# A nanobody against Immunity protein 51

The target is Immunity protein 51, or possibly one domain of it.

Target sequence: MTEAIDHADLAPLSLFDTSPGNYSLILSDNHFAEAADLFEAAGQEVSGYCWDAVAHTAVRVHAPELADRIGGFDPEAGMMCVYGNDEAALRELGLILSGAFHDRAKLAALIEVTDPGDWD

Starting nanobody: EVQLVESGGGLVQPGGSLRLSCAASGFTFSNFMMAWFRQAPGKEREFVAESPGAGVANYGASVVGRFTMSRDDSKNTVYLQMNSLRAEDTAVYYCAAKNIGRPHRGSRYWGQGTLVTVSS

The site spans strands bearing the target's Ser14, Phe16, Ser28 and Met79, helical segments bearing His7, Asp29, Asn30 and His31, and loops bearing Pro12, Asp74 and Gly78. Numbering is sequential along each chain, with no antibody scheme applied.

Every structure and binding effect here is computed, not measured. Each trial mutates the baseline, the best nanobody so far.

## Around the target's Asn30

Q: With proline in place of Ala35 and lysine in place of Arg108, does the binder hold the target less or more avidly than the baseline?

A: Less avidly, by prediction. CDR1's Ala35 only grazes the target's Asn30, while CDR3's Arg108 hydrogen-bonds to it and forms a salt bridge with Asp29. The variant has no reliable pose, and this trial cannot separate the mutations.

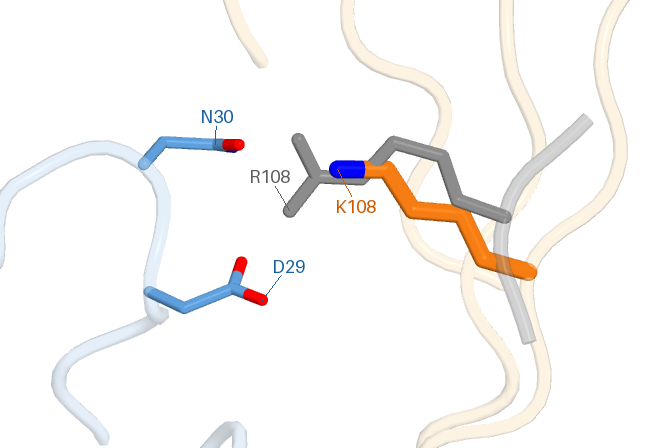
Lysine in place of Arg108 by the target's Asp29 and Asn30, with the old side chain gray, the new orange and the target blue. In every panel, a dashed line is a polar contact in that particular model; a bond that most other predictions lack is treated as absent in the text.

Q: Were the binder to carry leucine in place of Glu50 and histidine in place of Arg108, how would it fare?

A: Likely worse, with no dependable pose. CDR2's Glu50 hydrogen-bonds to the target's Ser28, Asn30 and His31, which leucine's side chain cannot do. Histidine, short and mostly neutral, may also miss Asp29.

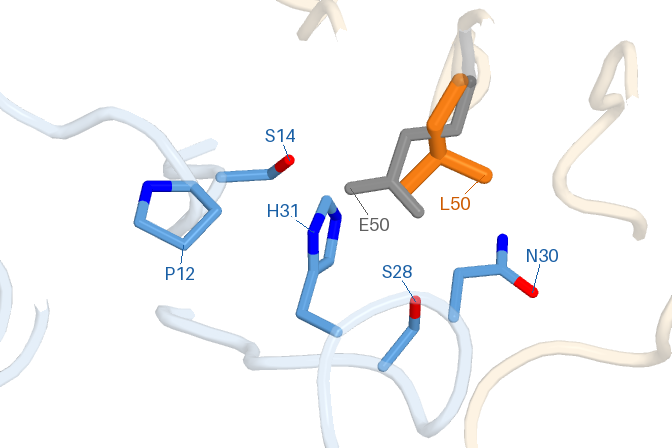
Leucine in place of Glu50, overlaid on the earlier pose near the target's Ser28, Asn30 and His31.

Q: Should tyrosine in place of Glu50, with phenylalanine in place of Ile100, be considered a downgrade?

A: Yes, a predicted downgrade, and the pose is uncertain. CDR3's Ile100 rests against the target's Phe16 and Met79. Either new ring might crowd its surroundings.

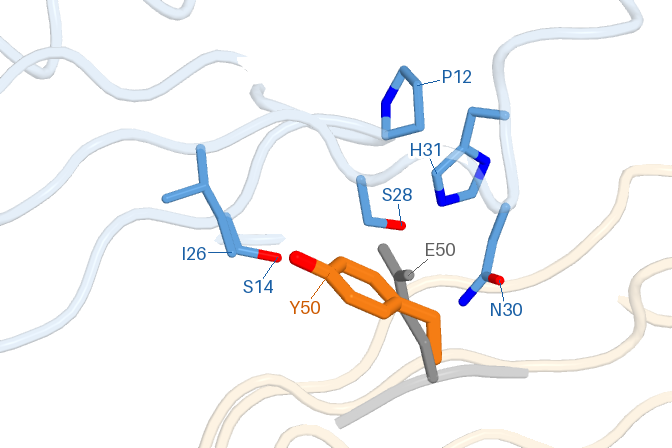
Tyrosine in place of Glu50, overlaid on the earlier pose near the target's Ser28, Asn30 and His31.

Q: Does serine in place of Glu50, with aspartate in place of Ala57, bind less or more avidly?

A: Less avidly, it is predicted, again without a settled pose. Ala57 has no lasting target contact, and serine may be too short to reach Glu50's partners. Greasy, aromatic and small replacements all suggest Glu50 matters, though none comes alone.

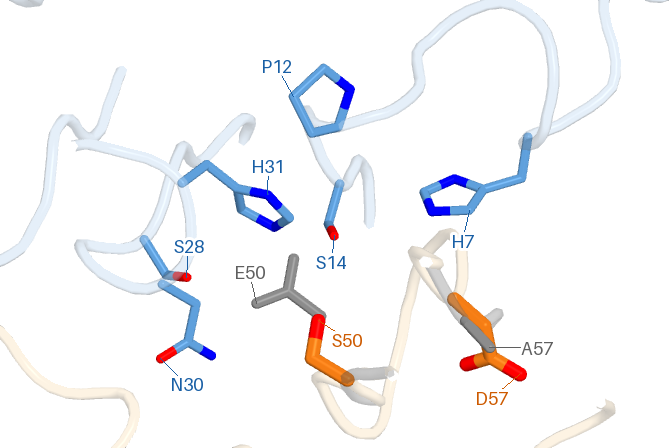
Serine in place of Glu50 and aspartate in place of Ala57, overlaid on the earlier pose near the target's His7 and His31.

## The strands and their neighbouring loops

Q: How would the binder fare with glutamate in place of Asn58?

A: Likely worse, with no trustworthy pose. CDR2's Asn58 lies against the target's Ala11 and Pro12 and hydrogen-bonds to Ser14 and the Pro12 backbone. Glutamate is longer and cannot donate a hydrogen bond, which may spoil that fit.

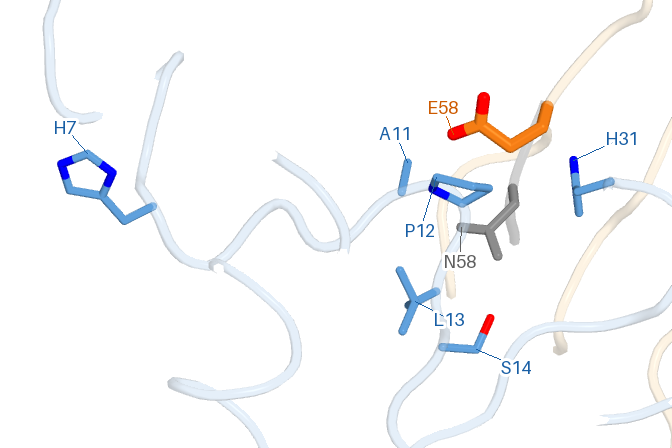
Glutamate in place of Asn58 beside the target's Ala11, Pro12 and Ser14.

Q: Is threonine in place of Gly53, with glutamine in place of Lys98, a downgrade?

A: No, a large predicted upgrade, and it becomes the baseline. CDR2's Thr53 meets the target's Phe16, where glycine made no steady contact. CDR3's Gln98 trades lysine's salt bridge with the target's Asp29 for hydrogen bonds to Asp29 and Ser28, keeps the bond to the Gly78 backbone, and leans on Met79.

The binder's Glu50 lets go of Ser28, and its Ile100 of Met79. Added packing and a neutral amide beside a greasy patch plausibly outweigh these losses, but the credit belongs to the pair.

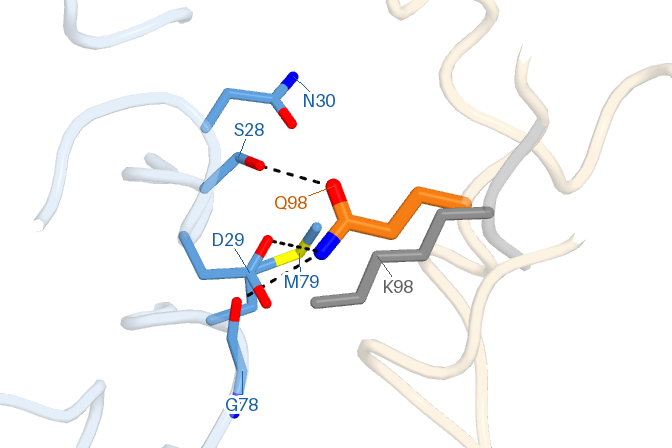
Glutamine in place of Lys98 among the target's Ser28, Asp29, Gly78 and Met79.

Q: With tryptophan in place of Met33 and phenylalanine in place of Asn58, is binding less or more avid?

A: Far less avid, by prediction, and no clear pose emerges. CDR1's Met33 only brushes the target's Ile26, Ser28 and Met79, yet tryptophan may not fit there. Phenylalanine cannot reproduce Asn58's hydrogen bonds.

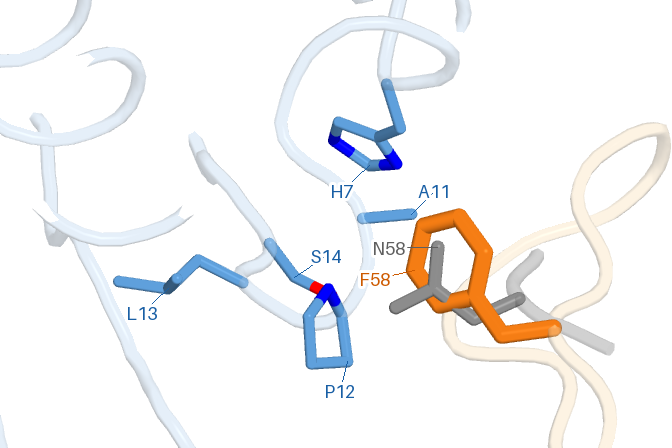
Phenylalanine in place of Asn58 near the target's Pro12 and Ser14.

Q: Were the binder to carry glutamate in place of Gly55 and isoleucine in place of Val56, how would it fare?

A: Likely better, and both CDR2 mutations join the baseline. Ile56 keeps valine's contact with the target's His7 and also reaches Phe16, as suits a slightly longer hydrophobic side chain. Position 55 stays clear of the target, though an indirect contribution remains possible.

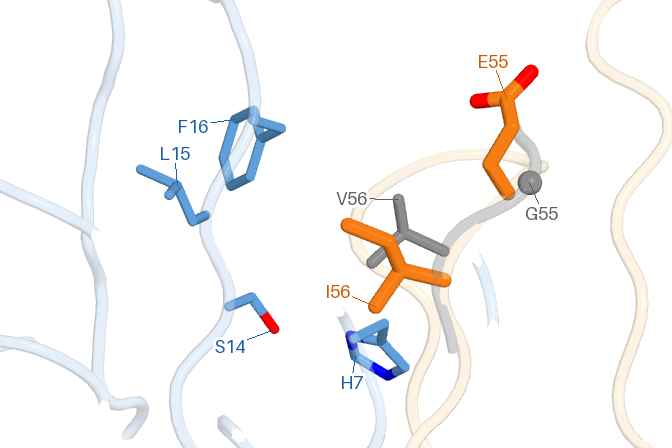
Isoleucine in place of Val56 and glutamate in place of Gly55 near the target's His7 and Phe16.

## CDR3 and the acidic residues

Q: Should lysine in place of Arg102 count as a downgrade?

A: Yes, a predicted downgrade. Both side chains form a salt bridge with the target's Asp74, so the contacts leave this unexplained.

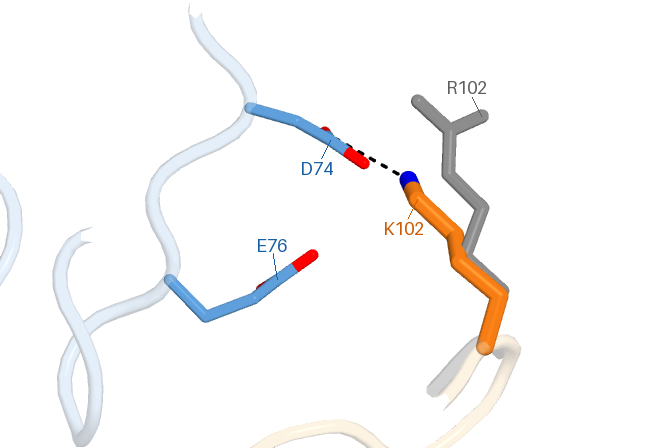
Lysine in place of Arg102 by the target's Asp74 and Glu76.

Q: Does aspartate in place of Ile100 bind less or more avidly?

A: Far less avidly, it is predicted, with no reliable pose. Ile100 sits against the target's Phe16. Burying a carboxylate on that hydrophobic surface probably costs water contacts that nothing repays.

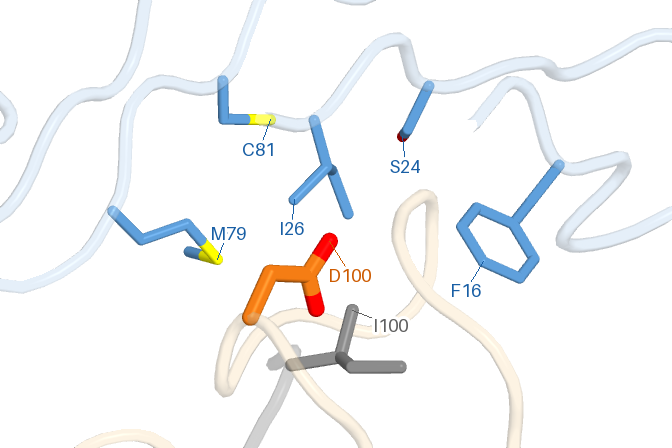
Aspartate in place of Ile100 near the target's Phe16, Ile26 and Met79.

Q: How would the binder fare with proline in place of Arg105 and lysine in place of Arg108?

A: Likely worse. Arg105 binds the target's Asp74 through a salt bridge and a hydrogen bond to its backbone, and lies along Glu76, Met79 and Cys81. Proline retains only the packing against Glu76 and Met79. Lys108 preserves arginine's contacts, so suspicion falls on proline.

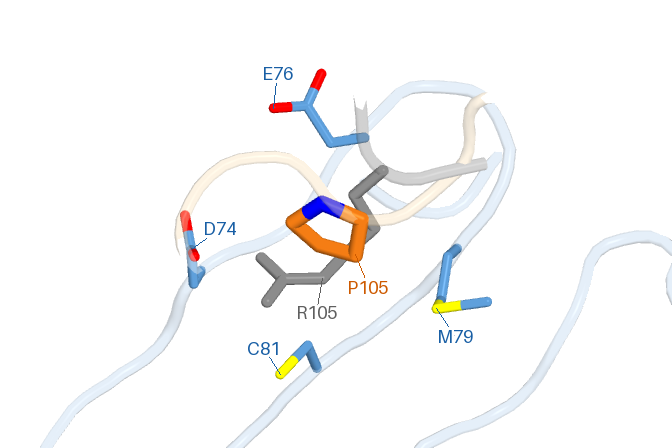
Proline in place of Arg105 near the target's Asp74, Glu76, Met79 and Cys81.

Q: Is lysine in place of Arg108, on its own, a downgrade?

A: No, a predicted upgrade, and it enters the baseline. The salt bridge to the target's Asp29 and hydrogen bond to Asn30 persist, so contacts do not explain the gain. The result implicates Pro105 in the previous trial and, less firmly given the different baseline, Pro35 in the first.

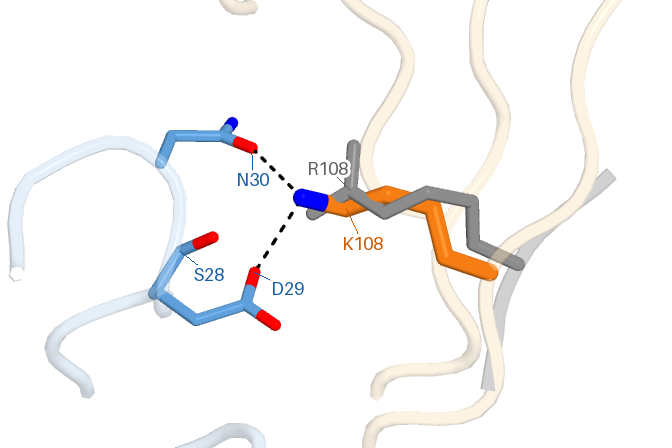
Lysine in place of Arg108 beside the target's Ser28, Asp29 and Asn30.

## Across the three binding loops

Q: With asparagine in place of Ile56 and tyrosine in place of Gly106, is binding less or more avid?

A: Less avid, by prediction. Asn56 adds a hydrogen bond to the target's His7 but leaves Phe16. Where glycine scarcely meets the target, Tyr106 bonds to Asp29 and presses on Glu76 and Gly78. Meanwhile the binder's Gln98 loses Asp29 and its Arg105 loses Asp74, so new contacts seem to displace more useful ones.

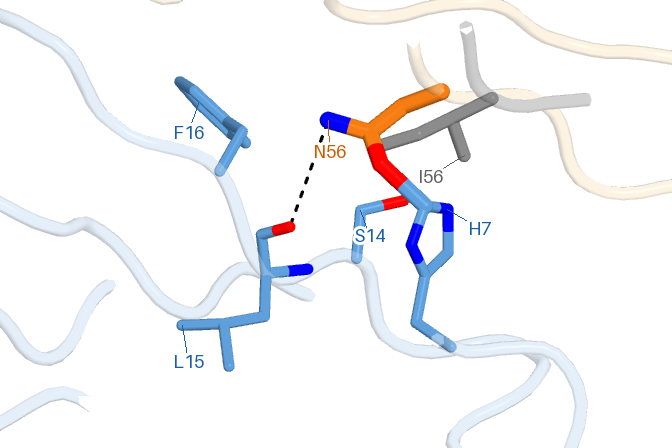
Asparagine in place of Ile56 near the target's His7 and Phe16.

Q: Were the binder to carry tyrosine in place of Pro52 and serine in place of Asn58, how would it fare?

A: Likely worse. Tyr52 touches the target's Phe16 as proline does, but the binder's Thr53 and Ile56 lose that ring, perhaps crowded out. Ser58 forfeits the hydrogen bonds to the target's Pro12 and Ser14 and merely skims His7.

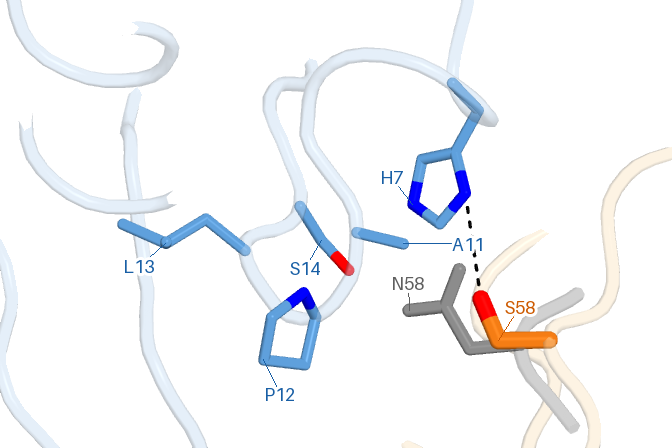
Serine in place of Asn58 near the target's His7, Pro12 and Ser14.

Q: Is tryptophan in place of Asn58, with glutamate in place of Asn99, a downgrade?

A: Yes, a large predicted downgrade, with no dependable pose. Tryptophan probably cannot match Asn58's compact hydrogen bonding. Asn99 hardly reaches the target's Met79, though a negative charge near this acidic region might also hurt.

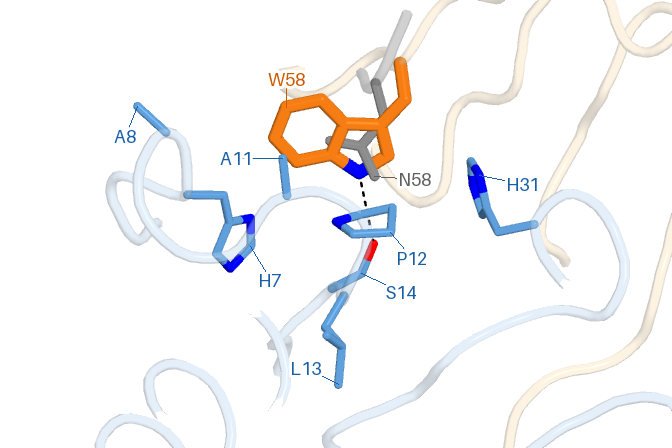
Tryptophan in place of Asn58 near the target's Ala11, Pro12 and Ser14.

Q: Does leucine in place of Met33, with glutamate in place of Pro103, bind less or more avidly?

A: More avidly, it is predicted, and both join the baseline. Like methionine, Leu33 only grazes the target's Ile26, Ser28 and Asn30, now brushing Met79 too. Position 103 has no steady contact either way. The binder's Pro52 and Ile56 gain packing against the target's Ser14, while its Arg102 loses the Asp74 salt bridge. The loops may settle better, but the cause is unclear.

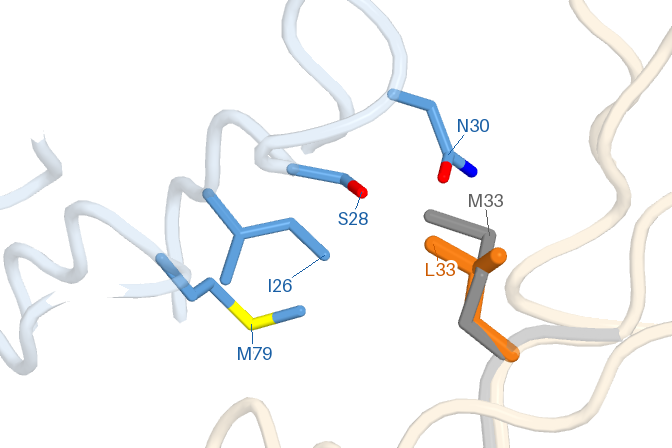
Leucine in place of Met33 near the target's Ile26, Ser28, Asn30 and Met79.

Q: How would the binder fare with tryptophan in place of Ile56 and leucine in place of Gly106?

A: Likely far worse. Trp56 keeps the target's His7 and Ser14 and reaches Leu10 and Leu15, but abandons Phe16. Leu106 meets the target's Glu76. The binder's Glu50, Glu55 and Arg102 gain contacts, yet its Gln98 loses the bonds to the target's Ser28 and Asp29. Both bulky replacements for Gly106 coincide with disruption at Gln98, although position 56 changes each time too.

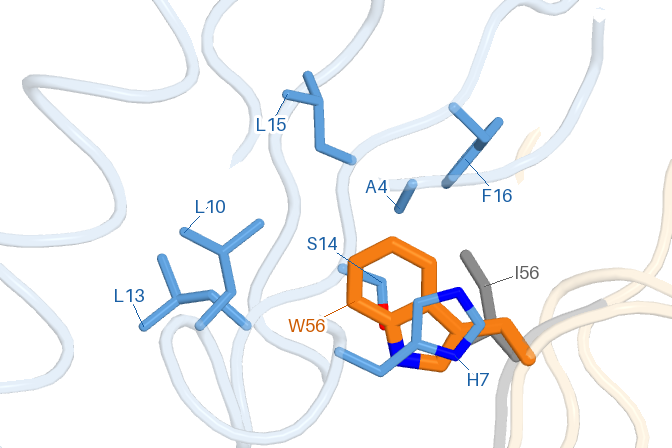
Tryptophan in place of Ile56 among the target's His7, Leu10, Ser14 and Leu15.

## What this target wants

The best design carries Leu33, Thr53, Glu55, Ile56, Gln98, Glu103 and Lys108. Its modelled interface is confident, and its predicted binding far exceeds the starting nanobody's.

Final sequence: EVQLVESGGGLVQPGGSLRLSCAASGFTFSNFLMAWFRQAPGKEREFVAESPTAEIANYGASVVGRFTMSRDDSKNTVYLQMNSLRAEDTAVYYCAAQNIGREHRGSKYWGQGTLVTVSS

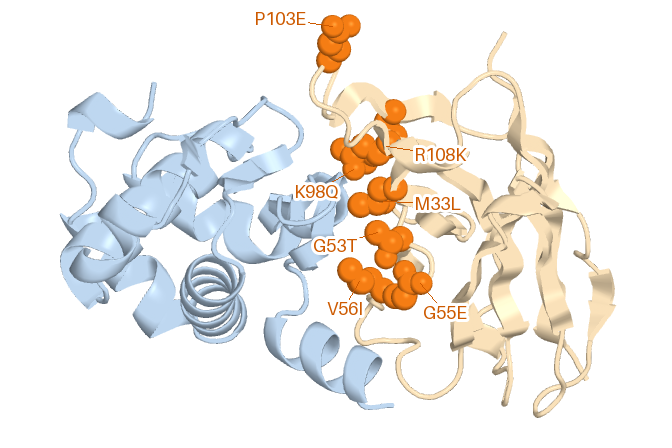
The final complex, target pale blue and binder pale orange, with changed side chains as orange spheres.

The predictions favor covering the target's Phe16 with modestly sized side chains: the binder's Thr53, Ile56 and Ile100. Around that patch they favor well-matched polar groups, with Asn58 facing the target's Pro12 and Ser14, Glu50 facing Asn30 and His31, and Gln98 facing Ser28, Asp29 and Gly78. The binder's framework Phe37 and Phe47 also rest on Asn30, though neither is tested.

The target's acids are best met by positive charges, Arg105 for Asp74 and Lys108 for Asp29. The predictions argue against replacing the binder's Asn58, putting aspartate at 100, or substituting lysine at 102. More tentatively, because the mutations come in pairs, they disfavor replacing Glu50, proline at 35 or 105, and bulky side chains at 33, 52, 56 or 106.